User: A tryptophan sits on a strand of ribosomal silencing factor RsfS, from a Chloroflexota bacterium, and a nanobody is modelled against the surface around it.

Target: MSLNQEKIRNTDEEFKRANSLTDILADKQVADILLLDLRALQTFADFFIIGTVDNIRQAKTVVDLISKQKKELGASLIKQDGGPESDWILLDVSGVVIHLFNKETREYYDLESLWSSAKTILRIH

Starting nanobody: QVQLQESGGGLEQPGGSLRLSCATSGVISRFSIVGWYRQAPGKQRELVATFNRDGSTDYADFVEGRFTISRDNAKNTVYLQMNGLRPEDTAVYYCHALNLFFGGILRFEYWGQGTQVTVSS

Co-folded model of the target and the binder:
Amino acid sequence: MSLNQEKIRNTDEEFKRANSLTDILADKQVADILLLDLRALQTFADFFIIGTVDNIRQAKTVVDLISKQKKELGASLIKQDGGPESDWILLDVSGVVIHLFNKETREYYDLESLWSSAKTILRIH
Amino acid sequence: QVQLQESGGGLEQPGGSLRLSCATSGVISRFSIVGWYRQAPGKQRELVATFNRDGSTDYADFVEGRFTISRDNAKNTVYLQMNGLRPEDTAVYYCHALNLFFGGILRFEYWGQGTQVTVSS
């Protein structure tokens, strides 16, 4: 890979993973799904996926399903912050960070405004 | 949207006291750290005190036991009790709230607009 290509992270695997995770969230009826591209911002993660869950059971179902598909997602490690009762659950799926909020908590913390410089790839209402 | 609203600043004599308040409409105890920073004219913003999620507190050395930070979860408010005020404490005091994830690698910060504290001689 050339020097210029090293400066542009080769994250095809991460992008593919992000798209797969977005599909999983949509299949599980997670609302208002937003996929943000952070690759140009030199930050901890390559992508954020932000979604709204109606209740703790939906959130747990999504988390469990993603954990079961670790190999299919090409993830070496999945880290979670926020317990099953949390209004804000984070999953780091090898550089794709999923944020699951209830509606009120999402509106309060407003990550979309904090990361307004990130490129929006996809929004599913 | 997170809004941190400071109040309680003002003019005070050396040796006097002030109590700063920072309120939010959300749940204050869900932040990883809430605290106070200050910025005097021509100086960098500096940490004054923090209140951590586990209930522990930290203070800058210059506080020298004169200030006490506390959190009232029922009122969603963090306080800074300032005693023994000195002219050197003159600054704008900012409320700060911080969410930390994954051991602090991922951080989200929120700031208040500030409240002026002036200590004259």

What are we judging by?

Advisor: Every structure and every effect on binding here comes from computation, not experiment. Each round is compared with the incumbent, the best design so far. Numbering is sequential, not by an antibody scheme. Mutated residues are the nanobody's, and the residues they touch are the target's.

User: We begin with isoleucine in place of Val34, aspartate in place of Arg107 and valine in place of Phe108. Only Phe108, in CDR3, makes steady contact, with Phe48, Trp88, His99, Leu111, Leu114 and Trp115. Improvement or regression?

Advisor: A predicted improvement, so all three carry forward. Val108 keeps Trp88 and Trp115, Asp107 grazes Trp115, and Ile34 makes no steady contact. A smaller side chain may let the loop settle better, but no mutation can be credited separately.

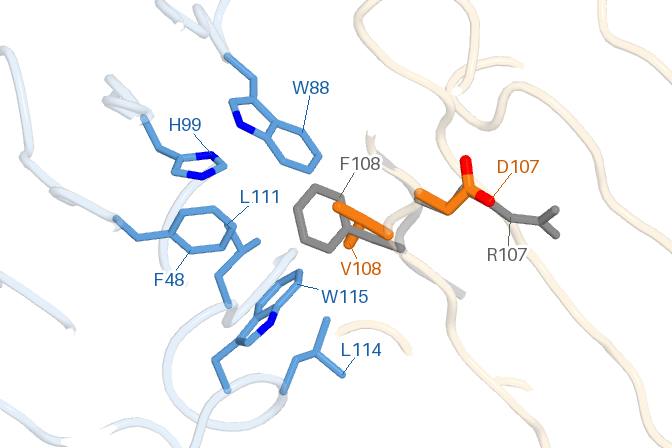
Valine at 108 and aspartate at 107 near target Trp88 and Trp115, with old side chains gray, new ones orange and target residues blue. The close-ups each come from a single predicted structure, whose polar contacts are dashed; some don't hold up in repeat predictions, and the text doesn't count them.

User: Next come leucine in place of Phe101, tyrosine in place of Phe102 and proline in place of Leu106, all in CDR3. Phe101 lies against Asp81, Trp88 and Leu90, Phe102 against Lys79 through Asp81, Leu90 and Asp92, and Leu106 against Phe44. How does affinity change?

Advisor: Predicted affinity falls sharply, and no reliable binding arrangement emerges. Altered ring packing or proline's backbone constraint could be responsible.

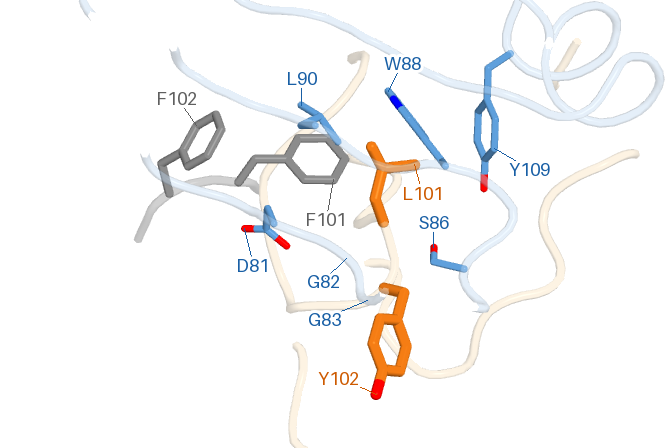
Tyrosine at 102 and leucine at 101, overlaid on the earlier pose near target Asp81, Trp88 and Leu90.

User: Can I safely order methionine in place of Phe102, leucine in place of Ile105 and serine in place of Asp107? Phe102 also hydrogen-bonds to Asp81 through its backbone, Ile105 rests on Phe44, and Asp107 grazes Trp115.

Advisor: No, predicted binding drops steeply, and the pose is uncertain. Flexible methionine may be a poor substitute for a flat ring, though the other mutations could contribute.

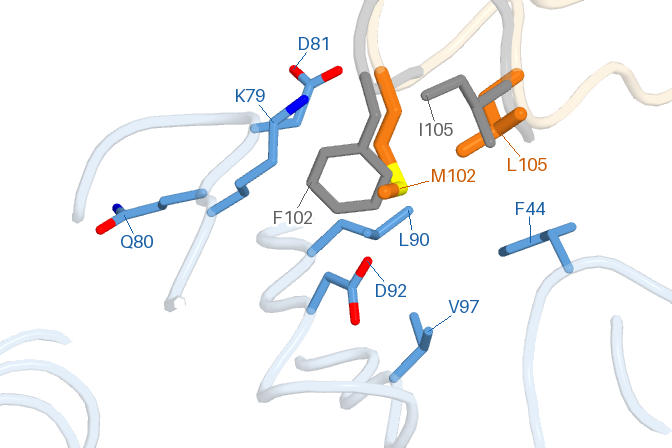
Methionine at 102 and leucine at 105 near target Phe44, Asp81 and Leu90.

User: Consider glutamine in place of Ile105, tryptophan in place of Glu109 and phenylalanine in place of Tyr110. Ile105 touches Phe44, and Glu109 brushes Leu114. Tyr110 lies against Tyr109 and Leu114 and hydrogen-bonds to Tyr109's backbone. Better or worse?

Advisor: Much worse in the prediction, with no dependable pose. Phenylalanine lacks the hydroxyl for that bond, which makes it one suspect among the three.

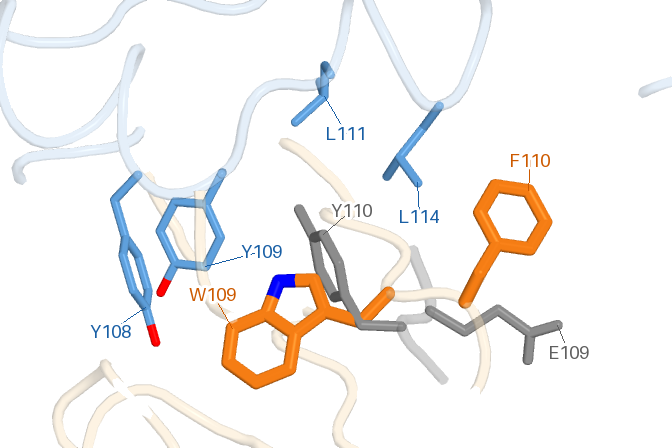
Phenylalanine at 110 and tryptophan at 109, overlaid on the earlier pose near target Tyr109 and Leu114.

User: What does glutamate in place of Ile105, the residue on Phe44, do to affinity by itself?

Advisor: Predicted affinity rises, giving a new incumbent. Glu105 still leans on Phe44 and adds a salt bridge to Lys79, while the nanobody's Arg30 gains contact with target Tyr108. The position apparently accepts a polar group, and the charge pair plausibly helps.

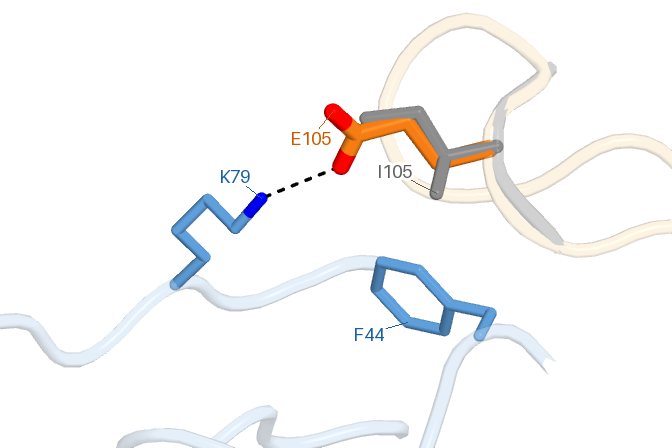
Glutamate at 105 beside target Phe44 and Lys79.

User: Could I order lysine in place of Tyr110, which holds Tyr109 and Leu114, without losing binding?

Advisor: No, binding is expected to fall heavily, and the model cannot place the nanobody with confidence. This lone mutation suggests that a flexible, charged chain cannot replace tyrosine's ring and hydroxyl.

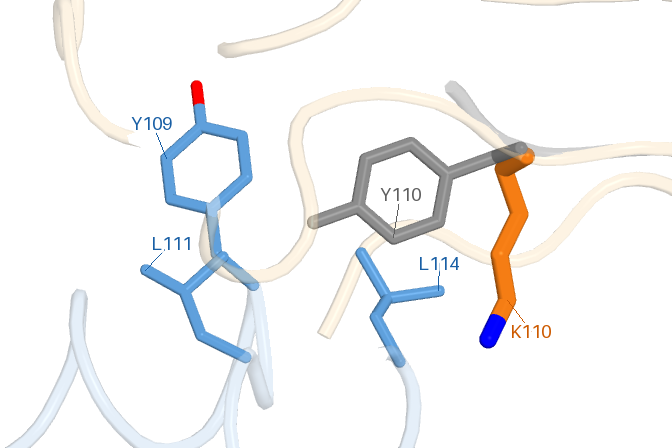
Lysine at 110, overlaid on the earlier pose near target Tyr109, Leu111 and Leu114.

User: Take aspartate in place of Glu105, phenylalanine in place of Leu106 and aspartate in place of Glu109. Glu105 engages Phe44 and Lys79, Leu106 now meets Phe44 and Phe48, and Glu109 brushes Leu114. Improvement or regression?

Advisor: Neither; it is predicted to perform on par, and the incumbent stays. Phe106 extends to Leu90, His99 and Trp115, but the shorter Asp105 only skims its partners and loses the salt bridge. Asp109 still brushes Leu114. Gains and losses may cancel.

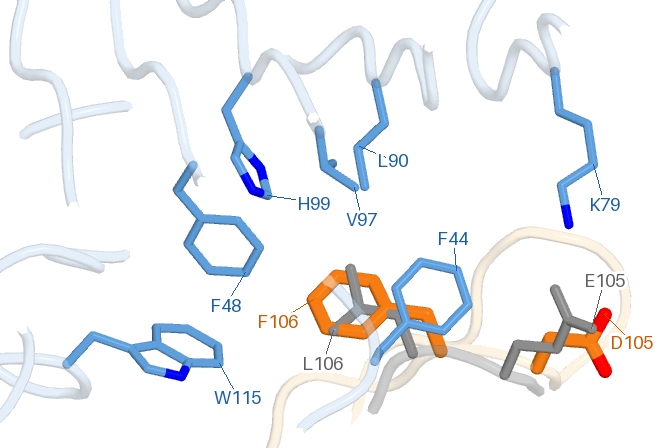
Phenylalanine at 106 and aspartate at 105 near target Phe44, Phe48, Lys79 and Trp115.

User: Describe the effect of tyrosine in place of Phe101, whose ring sits against Asp81, Trp88 and Leu90.

Advisor: Computed affinity plunges, and no trustworthy pose remains. The only addition is a hydroxyl, so the spot probably lacks room for it or a partner to bond with it.

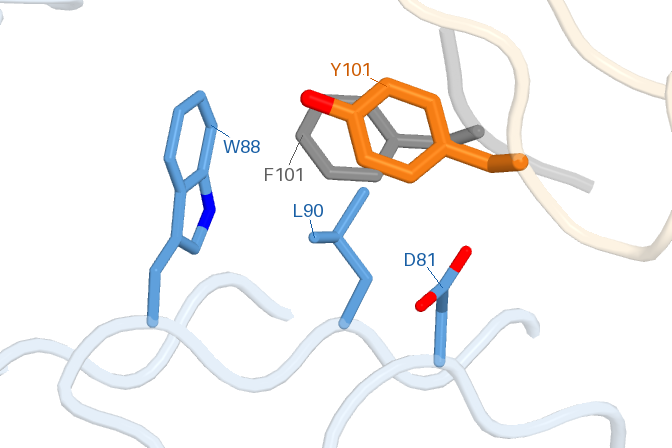
Tyrosine at 101 beside target Asp81, Trp88 and Leu90.

User: Is it safe to order arginine in place of Leu98, serine in place of Leu100 and threonine in place of Glu105? Leu98 has no steady contact, Leu100 grazes Asp81, and Glu105 holds Phe44 and Lys79.

Advisor: Yes, predicted binding improves, and this becomes the incumbent. Thr105 keeps Phe44 without the salt bridge, so that bridge is dispensable here. Arg98 and Ser100 make no steady contact, but the nanobody's Arg30 gains a salt bridge to Glu104 and its Asn99 settles against Trp88. The benefit may be indirect, through loop shape.

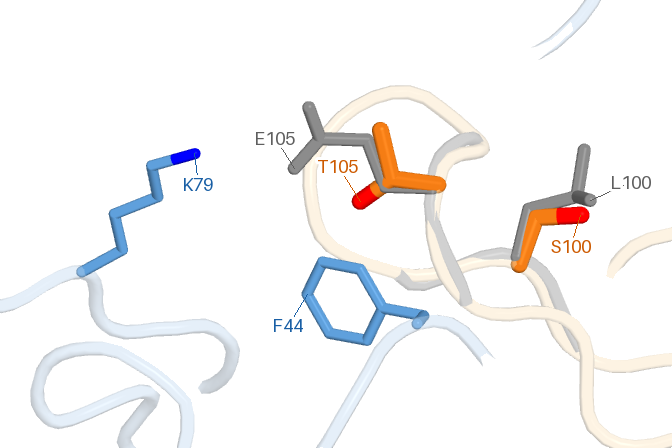
Threonine at 105 and serine at 100, shown with target Phe44 and Lys79.

User: Now phenylalanine in place of Leu106, phenylalanine in place of Val108 and aspartate in place of Glu109. Leu106 touches Phe44 and Phe48, Val108 touches Trp88 and Trp115, and Glu109 brushes Leu114. Gain or loss?

Advisor: A large predicted loss. Phe108 spreads widely, from Phe44 to Trp115, Phe106 meets Phe44 and Val97, and Asp109 changes little. Meanwhile the nanobody's Phe102 and Thr105 lose Phe44, so the added rings may crowd their neighbours.

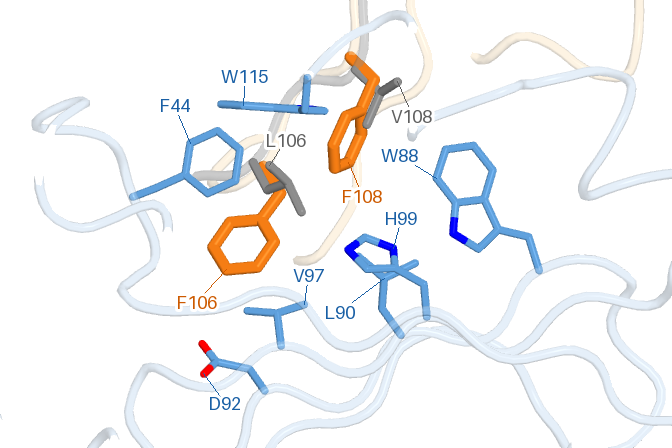
Phenylalanines at 108 and 106 near target Phe44, Trp88, Val97 and Trp115.

User: How does affinity respond to leucine in place of Phe102, isoleucine in place of Leu106 and leucine in place of Tyr110? Phe102 covers Phe44 and the strands around Asp81, Leu106 meets Phe44 and Phe48, and Tyr110 holds Tyr109 and Leu114.

Advisor: Predicted affinity falls a long way, leaving no convincing pose. Removing aromatic rings from separate parts of the interface is the likely cost, though their shares are unknown.

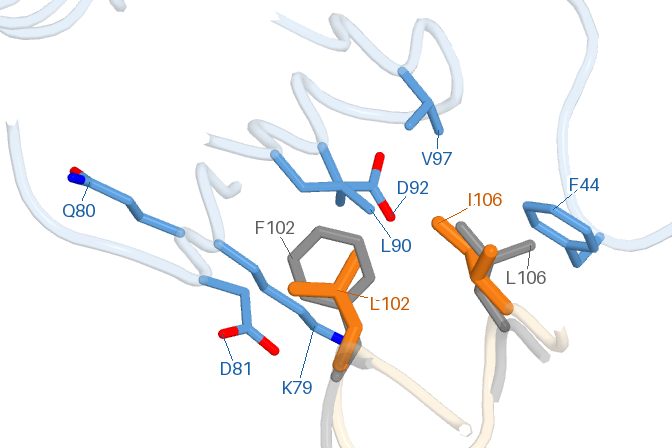
Leucine at 102 and isoleucine at 106 near target Phe44, Asp81 and Leu90.

User: Can I order leucine in place of Asn99, proline in place of Phe101 and alanine in place of Thr105? Asn99 and Phe101 both touch Trp88, and Thr105 touches Phe44.

Advisor: No, modelled binding is far weaker and the placement unreliable. Proline removes the ring and constrains the backbone at a position already seen to be sensitive, which might be enough.

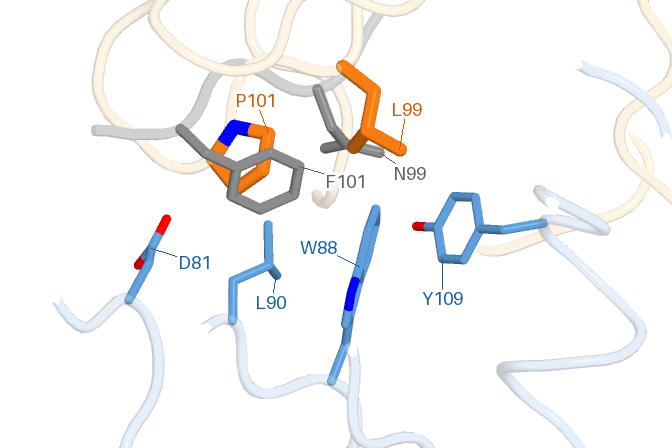
Proline at 101 and leucine at 99 near target Asp81, Trp88 and Leu90.

User: Is arginine in place of Asn99, next to Trp88, an improvement or a regression?

Advisor: A large predicted regression. Arg99 keeps Trp88, forms a salt bridge with Asp87 and hydrogen-bonds to Tyr109. However, the nanobody's Arg30 loses its hold on target Glu104, Tyr108 and Tyr109. The long, positive newcomer may displace it, costing more than it adds.

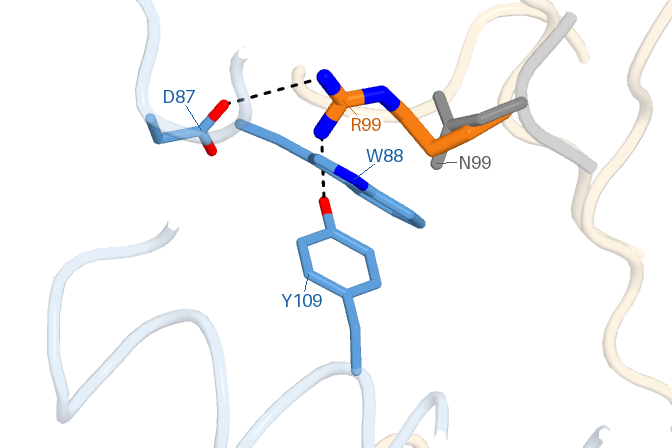
Arginine at 99 beside target Asp87, Trp88 and Tyr109.

User: What happens to affinity with tryptophan in place of Leu106, which lies against Phe44 and Phe48?

Advisor: Predicted affinity drops substantially. Trp106 keeps both and adds Leu90, His99 and Trp115, yet the nanobody's Phe102 and Thr105 again come off Phe44. The bulky ring seems to fit at its neighbours' expense.

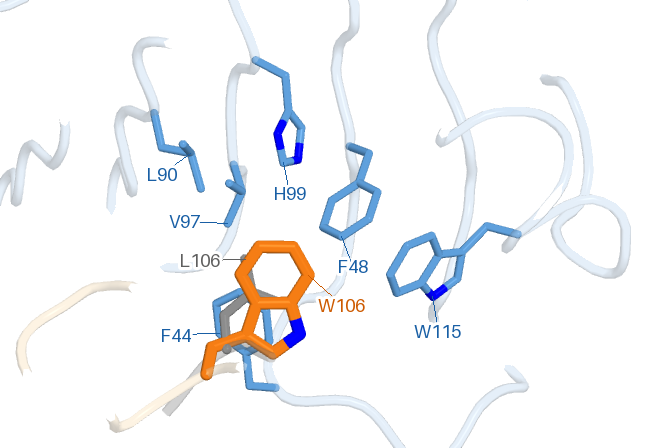
Tryptophan at 106 among target Phe44, Phe48, Leu90, His99 and Trp115.

User: Would binding hold with phenylalanine in place of Gly26, threonine in place of Arg30 and phenylalanine in place of Leu106? In CDR1, Gly26 hydrogen-bonds to Tyr108 through its backbone, and Arg30 engages Glu104, Tyr108 and Tyr109. Leu106 meets Phe44 and Phe48.

Advisor: No, binding is predicted to weaken greatly. Phe26 merely grazes Tyr108, and Thr30 grazes Tyr109. Phe106 reaches further, as far as Trp115, but the nanobody's Phe31, Asn99 and Thr105 lose contacts. Since Phe106 appeared in an on-par variant earlier, the loosened CDR1 is the likelier cause.

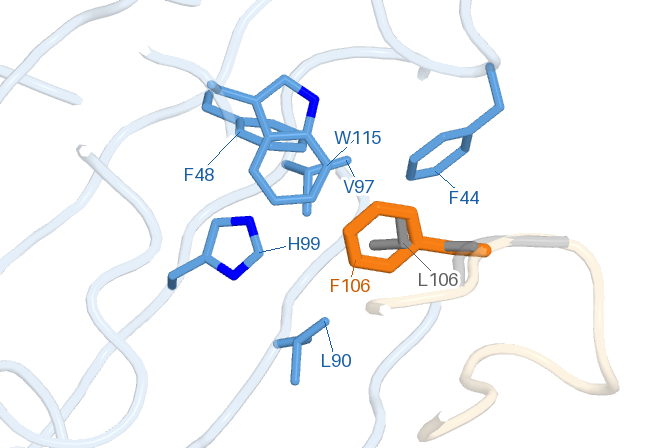
Phenylalanine at 106 among target Phe44, Phe48, Leu90, His99 and Trp115.

User: Which design comes out best overall?

Advisor: The incumbent from round nine, carrying Ile34, Arg98, Ser100, Thr105, Asp107 and Val108. It is predicted to bind far better than the start, with a confidently modelled interface.

Final nanobody: QVQLQESGGGLEQPGGSLRLSCATSGVISRFSIIGWYRQAPGKQRELVATFNRDGSTDYADFVEGRFTISRDNAKNTVYLQMNGLRPEDTAVYYCHARNSFFGGTLDVEYWGQGTQVTVSS

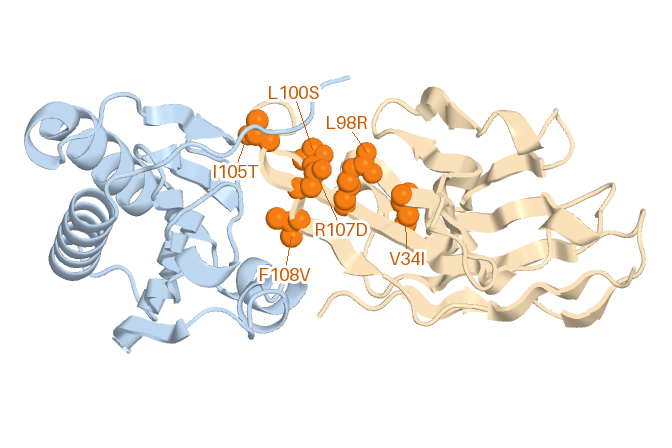
The final complex, with the target pale blue, the nanobody pale orange and side chains that differ from the start as orange spheres.

User: So what does this target want from a binder?

Advisor: The predictions favor aromatic anchors in CDR3: Phe101 against target Trp88 and Leu90, Phe102 across the strands around Asp81, and Tyr110 against target Tyr109 and Leu114. Single mutations support the first and third, while Phe102 was only changed alongside others.

Around those anchors, they favor modest side chains: asparagine at 99, leucine at 106 and valine at 108. Position 105 accepts threonine or glutamate against target Phe44. The nanobody's Val2, Gly26, Arg30 and Phe31 hold the helix around target Tyr108, with arginine's charge suiting Glu104.

They argue against a hydroxyl at 101, lysine at 110, arginine at 99, tryptophan at 106, and large rings at 106 and 108 together. Extra contacts repeatedly accompany weaker predicted binding when neighbouring residues lose theirs.